The target is a cold shock domain-containing protein from a Poribacteria bacterium, and the sequence here may be just one domain of it. Its binding site is a sheet of exposed aromatic side chains, bordered by loops carrying lysine and arginine.

Target: MIEKKISHLLRRTQGQIKWFDENKGYGFIISEEHYHREIFVHKSQIMDDSISLKPCQKVKFDIRQTNKGLSAVNVVPIKEWE

Starting minibinder, 66 residues: GPSPEAYPFELTEKQFNKVKKRIKEVSPKGDYDFHSGDNYYFLIAFLDEPDNLSEEEIEEIIKEAQ

A model of the two together, with the target as the first chain:
Amino acid sequence: MIEKKISHLLRRTQGQIKWFDENKGYGFIISEEHYHREIFVHKSQIMDDSISLKPCQKVKFDIRQTNKGLSAVNVVPIKEWE
Amino acid sequence: GPSPEAYPFELTEKQFNKVKKRIKEVSPKGDYDFHSGDNYYFLIAFLDEPDNLSEEEIEEIIKEAQ
Repeated sequence: MIEKKISHLLRRTQGQIKWFDENKGYGFIISEEHYHREIFVHKSQIMDDSISLKPCQKVKFDIRQTNKGLSAVNVVPIKEWE
Repeated sequence: GPSPEAYPFELTEKQFNKVKKRIKEVSPKGDYDFHSGDNYYFLIAFLDEPDNLSEEEIEEIIKEAQ
């Protein structure tokens, strides 16, 4: 019970940047947990200004569902050699 | 510089082609991106762009395309 509750509260989705357009300020993340679903991300949700927004950069994020679809929020990088 | 205010509208495959055609007819000077992935389709509008339709106008077009 405690482990299930903690996992639910601490679980974040993982994925990788598919592409990001710095001039337009948005891109897409490929989610590992949703059969490679593409999820929109706005630049304002990149929580680390040192993050590389290049394809294949691994990230952790939350999913926000709205009446217009899914968006990634609170996006932070995952280091490859960690 | 400041990023444009990009706003996503997730579409079905059926809506994607209809919405794309309709947007180009009624807002030809607007700035929109149409992104299609594997079973996922998006319209991206830049809501601070003065030539673009409003959010409400876009939603109405999407509703009509269902």

Three binder strands cover the target's Trp19, Tyr26, Phe28 and Phe40, with its Lys24, Arg37 and Lys68 around the rim. Every structure and outcome here comes from computation, not experiment. Each step makes one or two swaps in the template, meaning the best binder so far.

## Step 1: Pro8 and Glu55

Binder Pro8 rests on target Phe40, and binder Glu55 forms a salt bridge with target Lys68. Does changing proline 8 to serine and glutamate 55 to lysine sacrifice binding strength?

Result: Yes, much of the predicted strength is lost. The variant has no reliable placement on the target. Losing proline's nonpolar ring may matter, but the swaps are not separated.

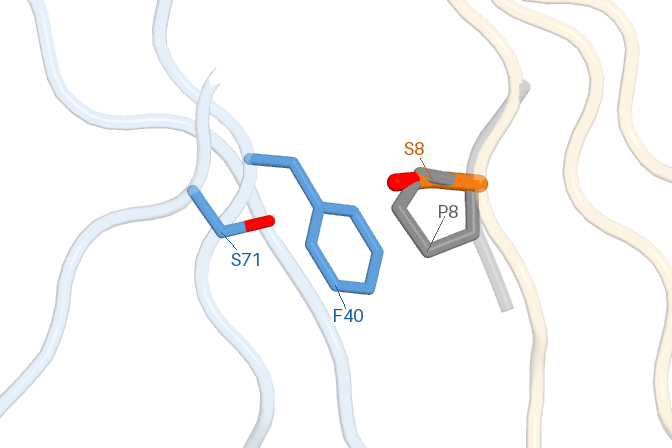
Proline 8 to serine, overlaid on the template's pose near target Phe40 and Ser71, with the old side chain gray, the new orange and the target blue. Only one of the repeated predictions is pictured each time, with dashes for its possible hydrogen bonds; only those that persist from model to model count as bonds in the text.

## Step 2: Glu10 and Phe42

Binder Glu10 pairs with target Arg37 and makes a backbone hydrogen bond to target Lys68, while binder Phe42 lies against target Phe28. Is complex formation favoured by swapping glutamate 10 to tyrosine and phenylalanine 42 to leucine?

Result: Disfavoured in the prediction, with the binding geometry uncertain. The missing charge, the missing phenyl ring or both could be responsible.

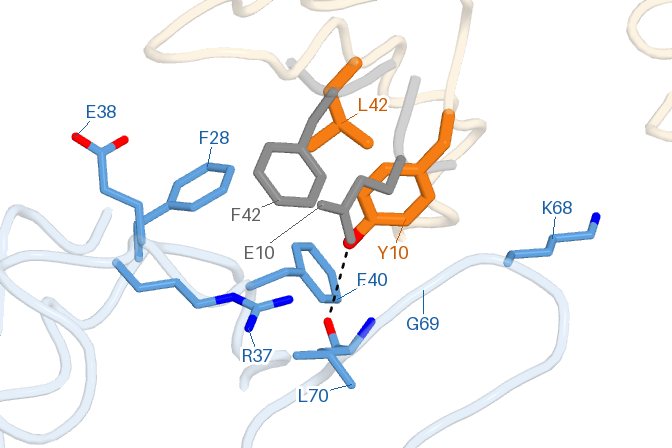
Glutamate 10 to tyrosine and phenylalanine 42 to leucine, near target Phe28, Arg37 and Lys68.

## Step 3: Glu10 and Ile44

Binder Glu10 holds target Arg37, and binder Ile44 nestles against target Tyr26 and Phe40. Would changing glutamate 10 to alanine and isoleucine 44 to serine make binding weaker or stronger?

Result: Much weaker, by prediction. No convincing complex emerges, plausibly because a salt bridge and hydrophobic packing disappear together.

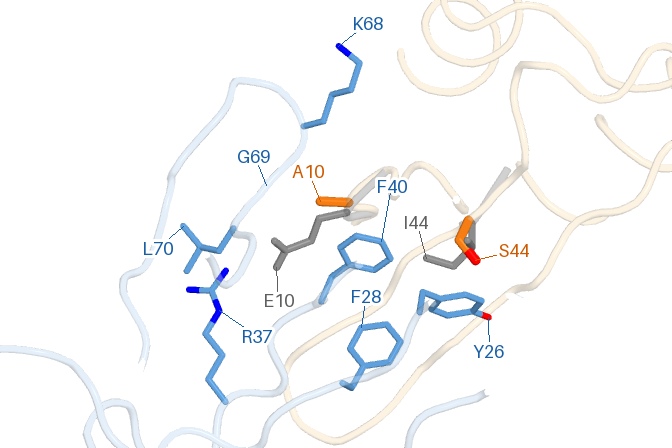
Glutamate 10 to alanine and isoleucine 44 to serine, overlaid on the template's pose near target Tyr26, Arg37 and Phe40.

## Step 4: Pro8 and Ile44

Both of these binder residues touch target Phe40. Is binding up, down or flat after swapping proline 8 to aspartate and isoleucine 44 to serine?

Result: Predicted binding is sharply down, and the binder cannot be placed with confidence. Two small polar groups probably make poor cover for an aromatic ring.

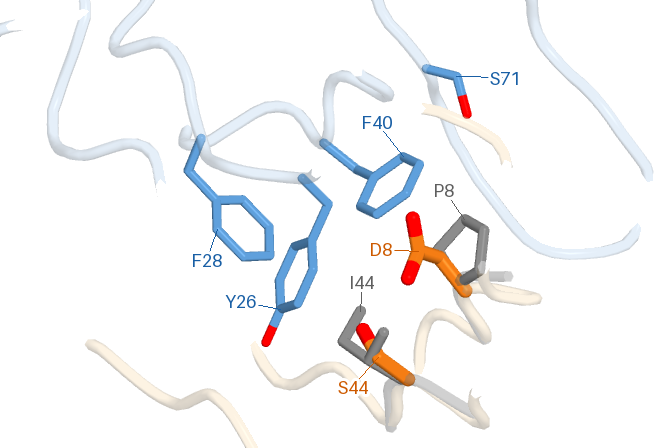
Proline 8 to aspartate and isoleucine 44 to serine, overlaid on the template's pose near target Tyr26 and Phe40.

## Step 5: Glu59

Glu59, on the binder's second helix, forms a salt bridge with target Lys68. True or false: glutamate 59 to arginine boosts affinity?

Result: False; computed affinity goes down. The arginine hydrogen bonds to target Asn67 but brings positive charge close to target Lys68, which likely repels it. Binder Glu55 also stops packing against that lysine, and binder Glu10 loses a hydrogen bond to target Leu70.

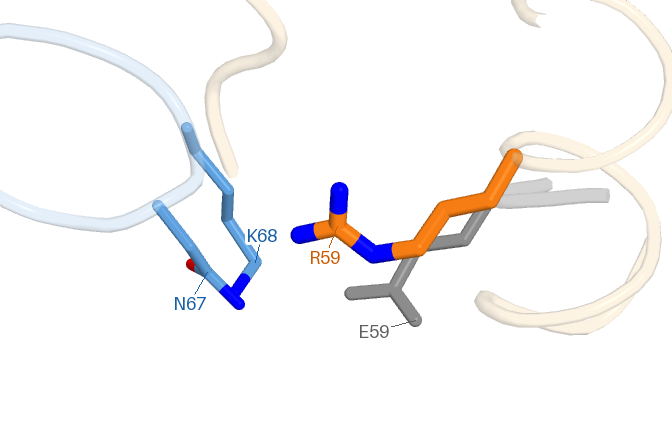
Glutamate 59 to arginine, beside target Asn67 and Lys68.

## Step 6: Tyr7 and Tyr40

Binder Tyr7 has no lasting target contact, while binder Tyr40 leans on target Arg37. Does changing tyrosine 7 to proline and tyrosine 40 to alanine undermine the template?

Result: Yes, modelled binding suffers. Pro7 meets target Thr66 and Lys68, and Ala40 touches target Glu38, but the binder shifts and its Ala6 leaves target Tyr26. The new contacts apparently fail to pay for those lost.

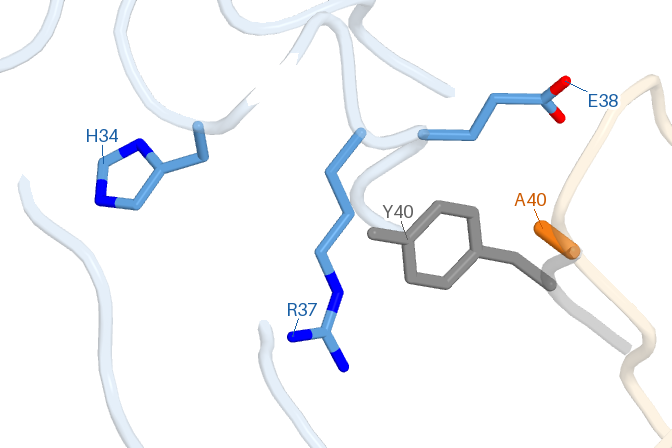
Tyrosine 40 to alanine, near target His34, Arg37 and Glu38.

## Step 7: Ala6 and Glu55

Ala6, in the binder's first strand, touches target Tyr26, and binder Glu55 pairs with target Lys68. Does swapping alanine 6 to proline and glutamate 55 to lysine cost binding strength?

Result: No, predicted strength improves, and both swaps enter the template. Pro6 reaches target Tyr26, Phe40 and His42, while Lys55 has no stable partner. The proline's broader packing is a plausible cause, though untested alone. Since Lys55 is tolerated here, suspicion for step 1 falls on Ser8.

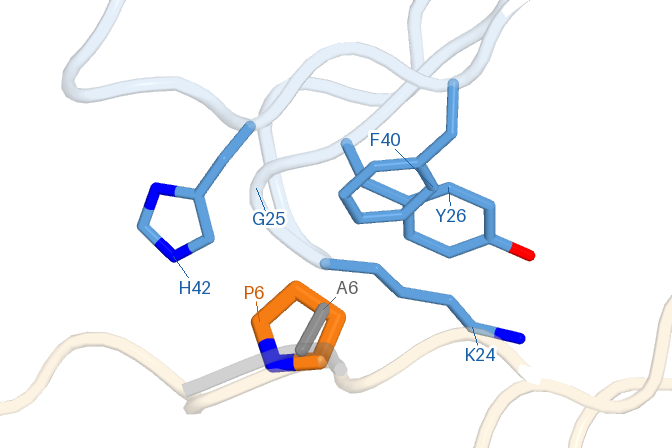
Alanine 6 to proline, near target Tyr26, Phe40 and His42.

## Step 8: Tyr40

Tyr40, in the binder's third strand, lies against target Arg37. Does tyrosine 40 to glutamine favour or disfavour the complex?

Result: The complex is favoured in the model, and Gln40 is carried forward. It still meets target Arg37, and adds both packing against target Glu38 and a hydrogen bond to that residue's backbone. A slim, flexible amide seems to suit this polar edge.

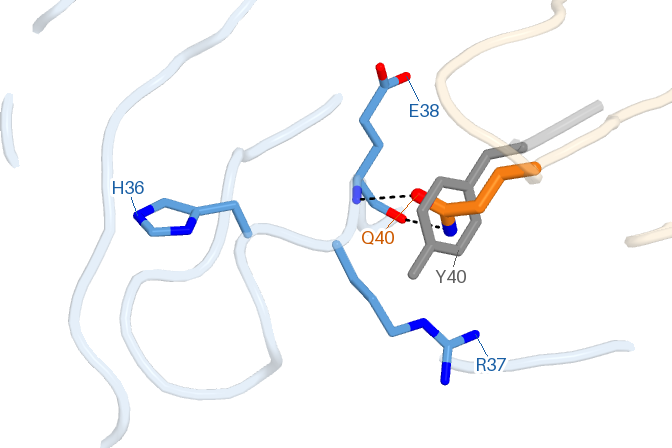
Tyrosine 40 to glutamine, beside target Arg37 and Glu38.

## Step 9: Ile44

Further along that strand, Ile44 sits against target Tyr26 and Phe40. Would the isoleucine 44 to lysine variant bind more weakly or more strongly?

Result: Far more weakly, the prediction says, with no dependable binding arrangement. Burying a charge among those rings is probably costly, because lysine must shed its surrounding water.

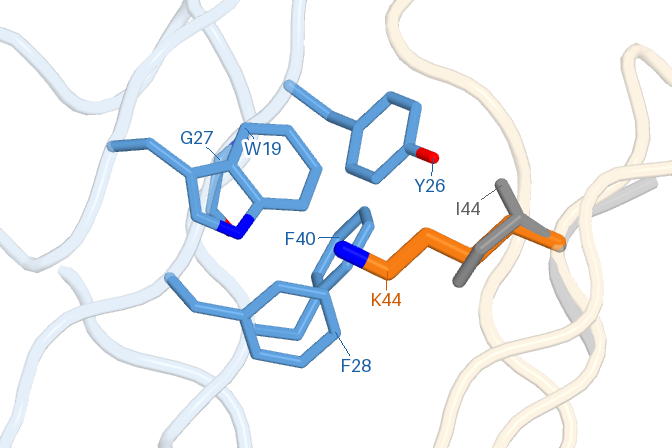
Isoleucine 44 to lysine, overlaid on the template's pose near target Tyr26, Phe28 and Phe40.

## Step 10: Asp33 and Ile44

Asp33, in the binder's second strand, pairs with target Lys24 and hydrogen bonds to target Tyr26, a ring that binder Ile44 also touches. Up, down or flat: binding after aspartate 33 to isoleucine and isoleucine 44 to threonine?

Result: Far down, as computed, and the binder's position is unresolved. Isoleucine cannot replace aspartate's polar bonds, and threonine offers less hydrophobic surface, so either swap could hurt.

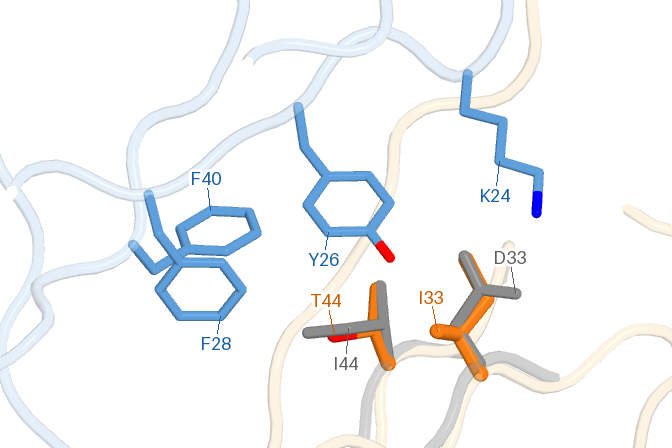
Aspartate 33 to isoleucine and isoleucine 44 to threonine, overlaid on the template's pose near target Lys24, Tyr26 and Phe40.

## Step 11: Glu10 and Gln40

Binder Glu10 bonds to target Arg37 and Lys68, and binder Gln40 meets target Arg37 and Glu38. True or false: glutamate 10 to proline with glutamine 40 to arginine raises affinity?

Result: False; expected affinity falls steeply, leaving no trustworthy model of the complex. Proline lacks both glutamate's charge and a backbone NH, while the new arginine may repel target Arg37.

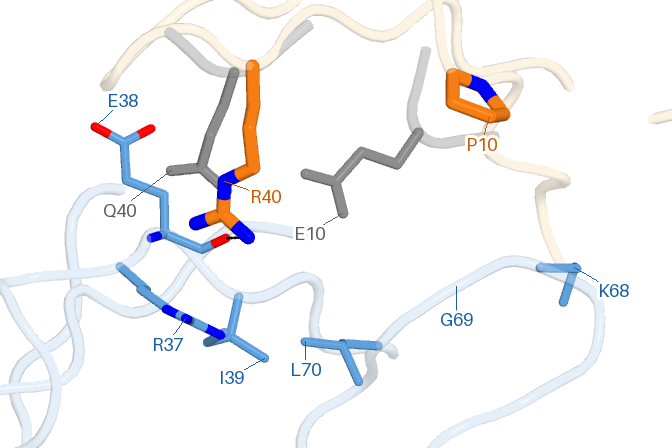
Glutamine 40 to arginine and glutamate 10 to proline, near target Arg37, Glu38 and Lys68.

## Step 12: Glu59

In the current template, binder Glu59 rests against target Lys68. Does glutamate 59 to alanine undermine the interface?

Result: No, predicted binding keeps pace, though the template retains Glu59. Ala59 makes no regular contact, and binder Glu5 gains a hydrogen bond to target His42. This suggests that step 5 suffers more from adding arginine than from removing glutamate.

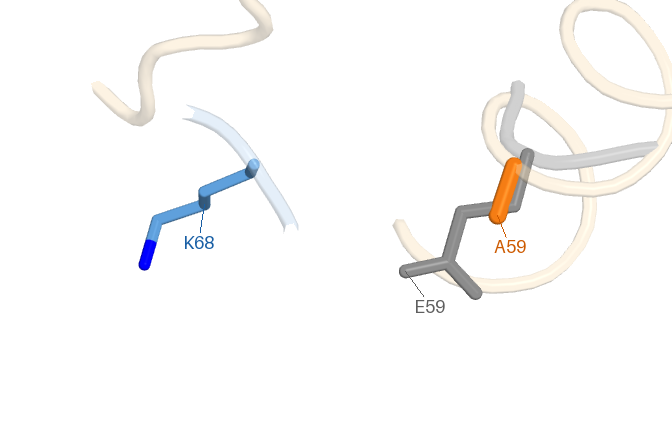
Glutamate 59 to alanine, near target Lys68.

## Step 13: Ser3 and Phe42

Ser3, in the binder's opening loop, grazes target Lys43, and binder Phe42 meets target Phe28. Is strength sacrificed by changing serine 3 to tyrosine and phenylalanine 42 to glutamine?

Result: Yes, the predicted loss is large, and the docking is uncertain. Breaking the aromatic pair looks the likelier cause, although Tyr3 could contribute.

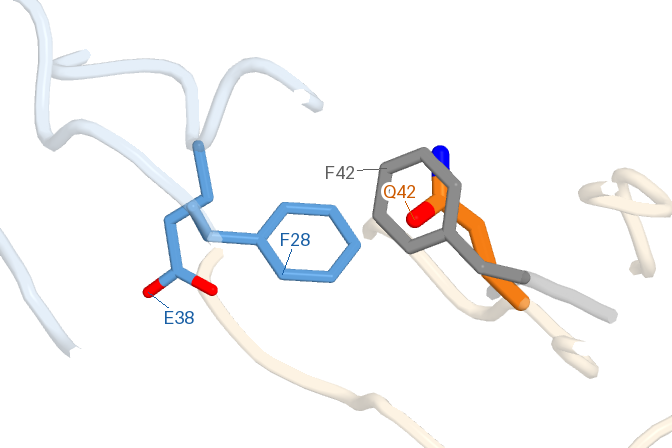
Phenylalanine 42 to glutamine, near target Phe28 and Glu38.

## Step 14: Gln40 and Phe42

Binder Gln40 contacts target Arg37 and Glu38, next to binder Phe42 on target Phe28. Is complex formation favoured by glutamine 40 to tyrosine plus phenylalanine 42 to glutamine?

Result: Strongly disfavoured in the model. Tyr40 keeps both partners, but Gln42 only brushes target Phe28, and binder Pro4, Phe9 and Asp33 lose packing contacts. Undoing step 8 probably explains part of the drop, and losing the ring at 42 the rest.

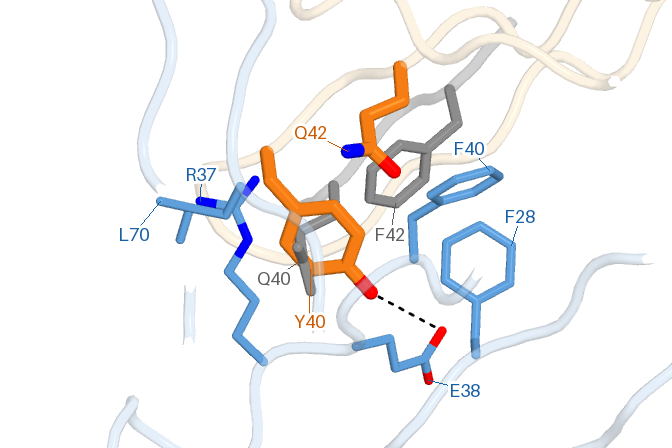
Glutamine 40 to tyrosine and phenylalanine 42 to glutamine, near target Phe28, Arg37 and Glu38.

## Step 15: Phe46

Phe46, in the binder's third strand, covers target Lys24 and Tyr26. Would phenylalanine 46 to isoleucine give weaker or stronger binding?

Result: Much weaker binding is expected. Ile46 keeps only target Tyr26. Binder Asp31 and His35 gain contacts, but binder Pro4 and Phe9 lose theirs, and Glu10 loses its salt bridge. The broad ring may help seat the whole sheet.

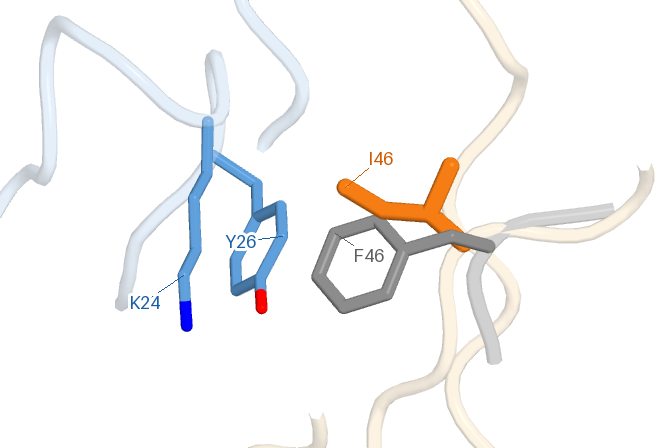
Phenylalanine 46 to isoleucine, beside target Lys24 and Tyr26.

## Step 16: Glu5 and His35

Binder Glu5 just reaches target His42, while binder His35 spans target Trp19 and Phe28. Where does binding go after glutamate 5 to glutamine and histidine 35 to valine?

Result: Down, by prediction. Gln5 has no settled contact, Val35 touches only target Phe28, and binder Gln40 leaves target Arg37. Uncovering the tryptophan may be the cost, though neither swap is tested alone.

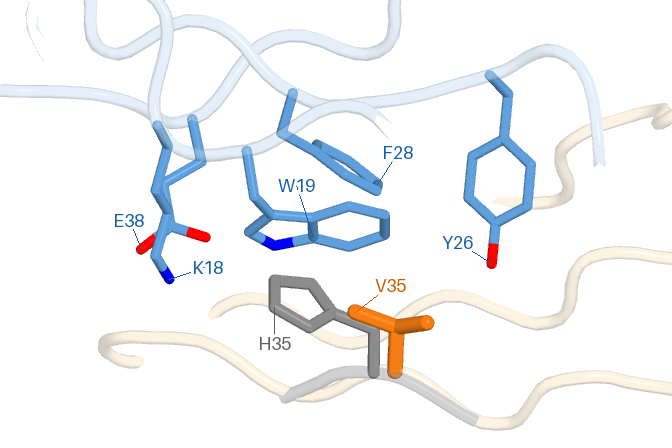
Histidine 35 to valine, near target Trp19 and Phe28.

## Step 17: Pro4 and Phe9

Binder Pro4 touches target Lys24, and binder Phe9 lies along target Lys68. Does swapping proline 4 to methionine and phenylalanine 9 to tyrosine undermine the template?

Result: No, it builds on the predicted binding, and both swaps stay. Met4 has no persistent contact and Tyr9 keeps the same partner, so the contacts do not explain the gain.

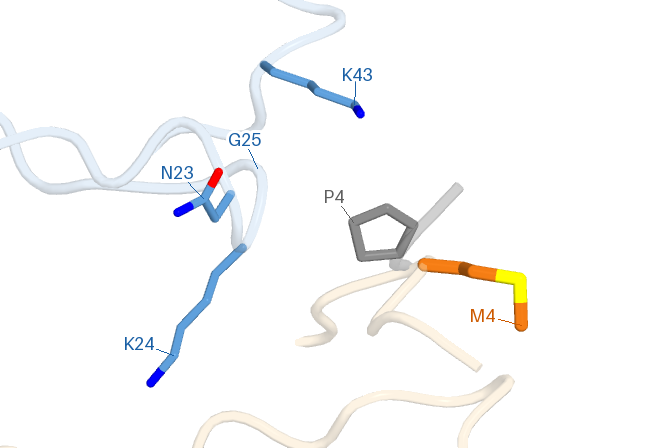
Proline 4 to methionine, near target Lys24 and Lys43.

## What this target wants

The best design comes from step 17 and is predicted to bind far better than the start, with a confidently modelled interface. It carries Met4, Pro6, Tyr9, Gln40 and Lys55.

Final design: GPSMEPYPYELTEKQFNKVKKRIKEVSPKGDYDFHSGDNQYFLIAFLDEPDNLSKEEIEEIIKEAQ

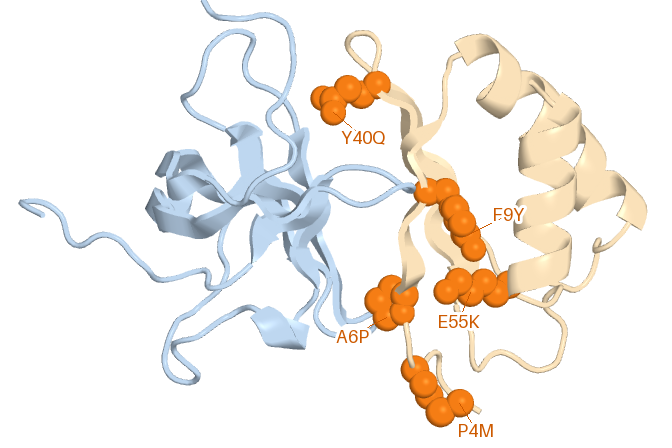
The final complex, with the target pale blue, the binder pale orange and side chains changed from the start as orange spheres.

The predictions favour nonpolar and ring-shaped cover for the target's aromatic patch. The binder's third strand supplies Phe42 for target Phe28, Ile44 for target Tyr26 and Phe40, and Phe46 for target Lys24 and Tyr26. Binder Pro6, Pro8 and His35 extend that cover. Of these positions, only 44 and 46 are tested singly.

At the rim, the predictions favour matched polar groups: binder Asp33 for target Lys24 and Tyr26, binder Glu10 for target Arg37 and the Lys68 backbone, and binder Gln40 for the backbone of target Glu38. The acids at binder positions 55 and 59 appear dispensable.

The changes to avoid, on this evidence, are polar or charged side chains at binder positions 8, 42 and 44, smaller branched residues in place of the rings at 35 and 46, and a positive charge at 59 beside target Lys68.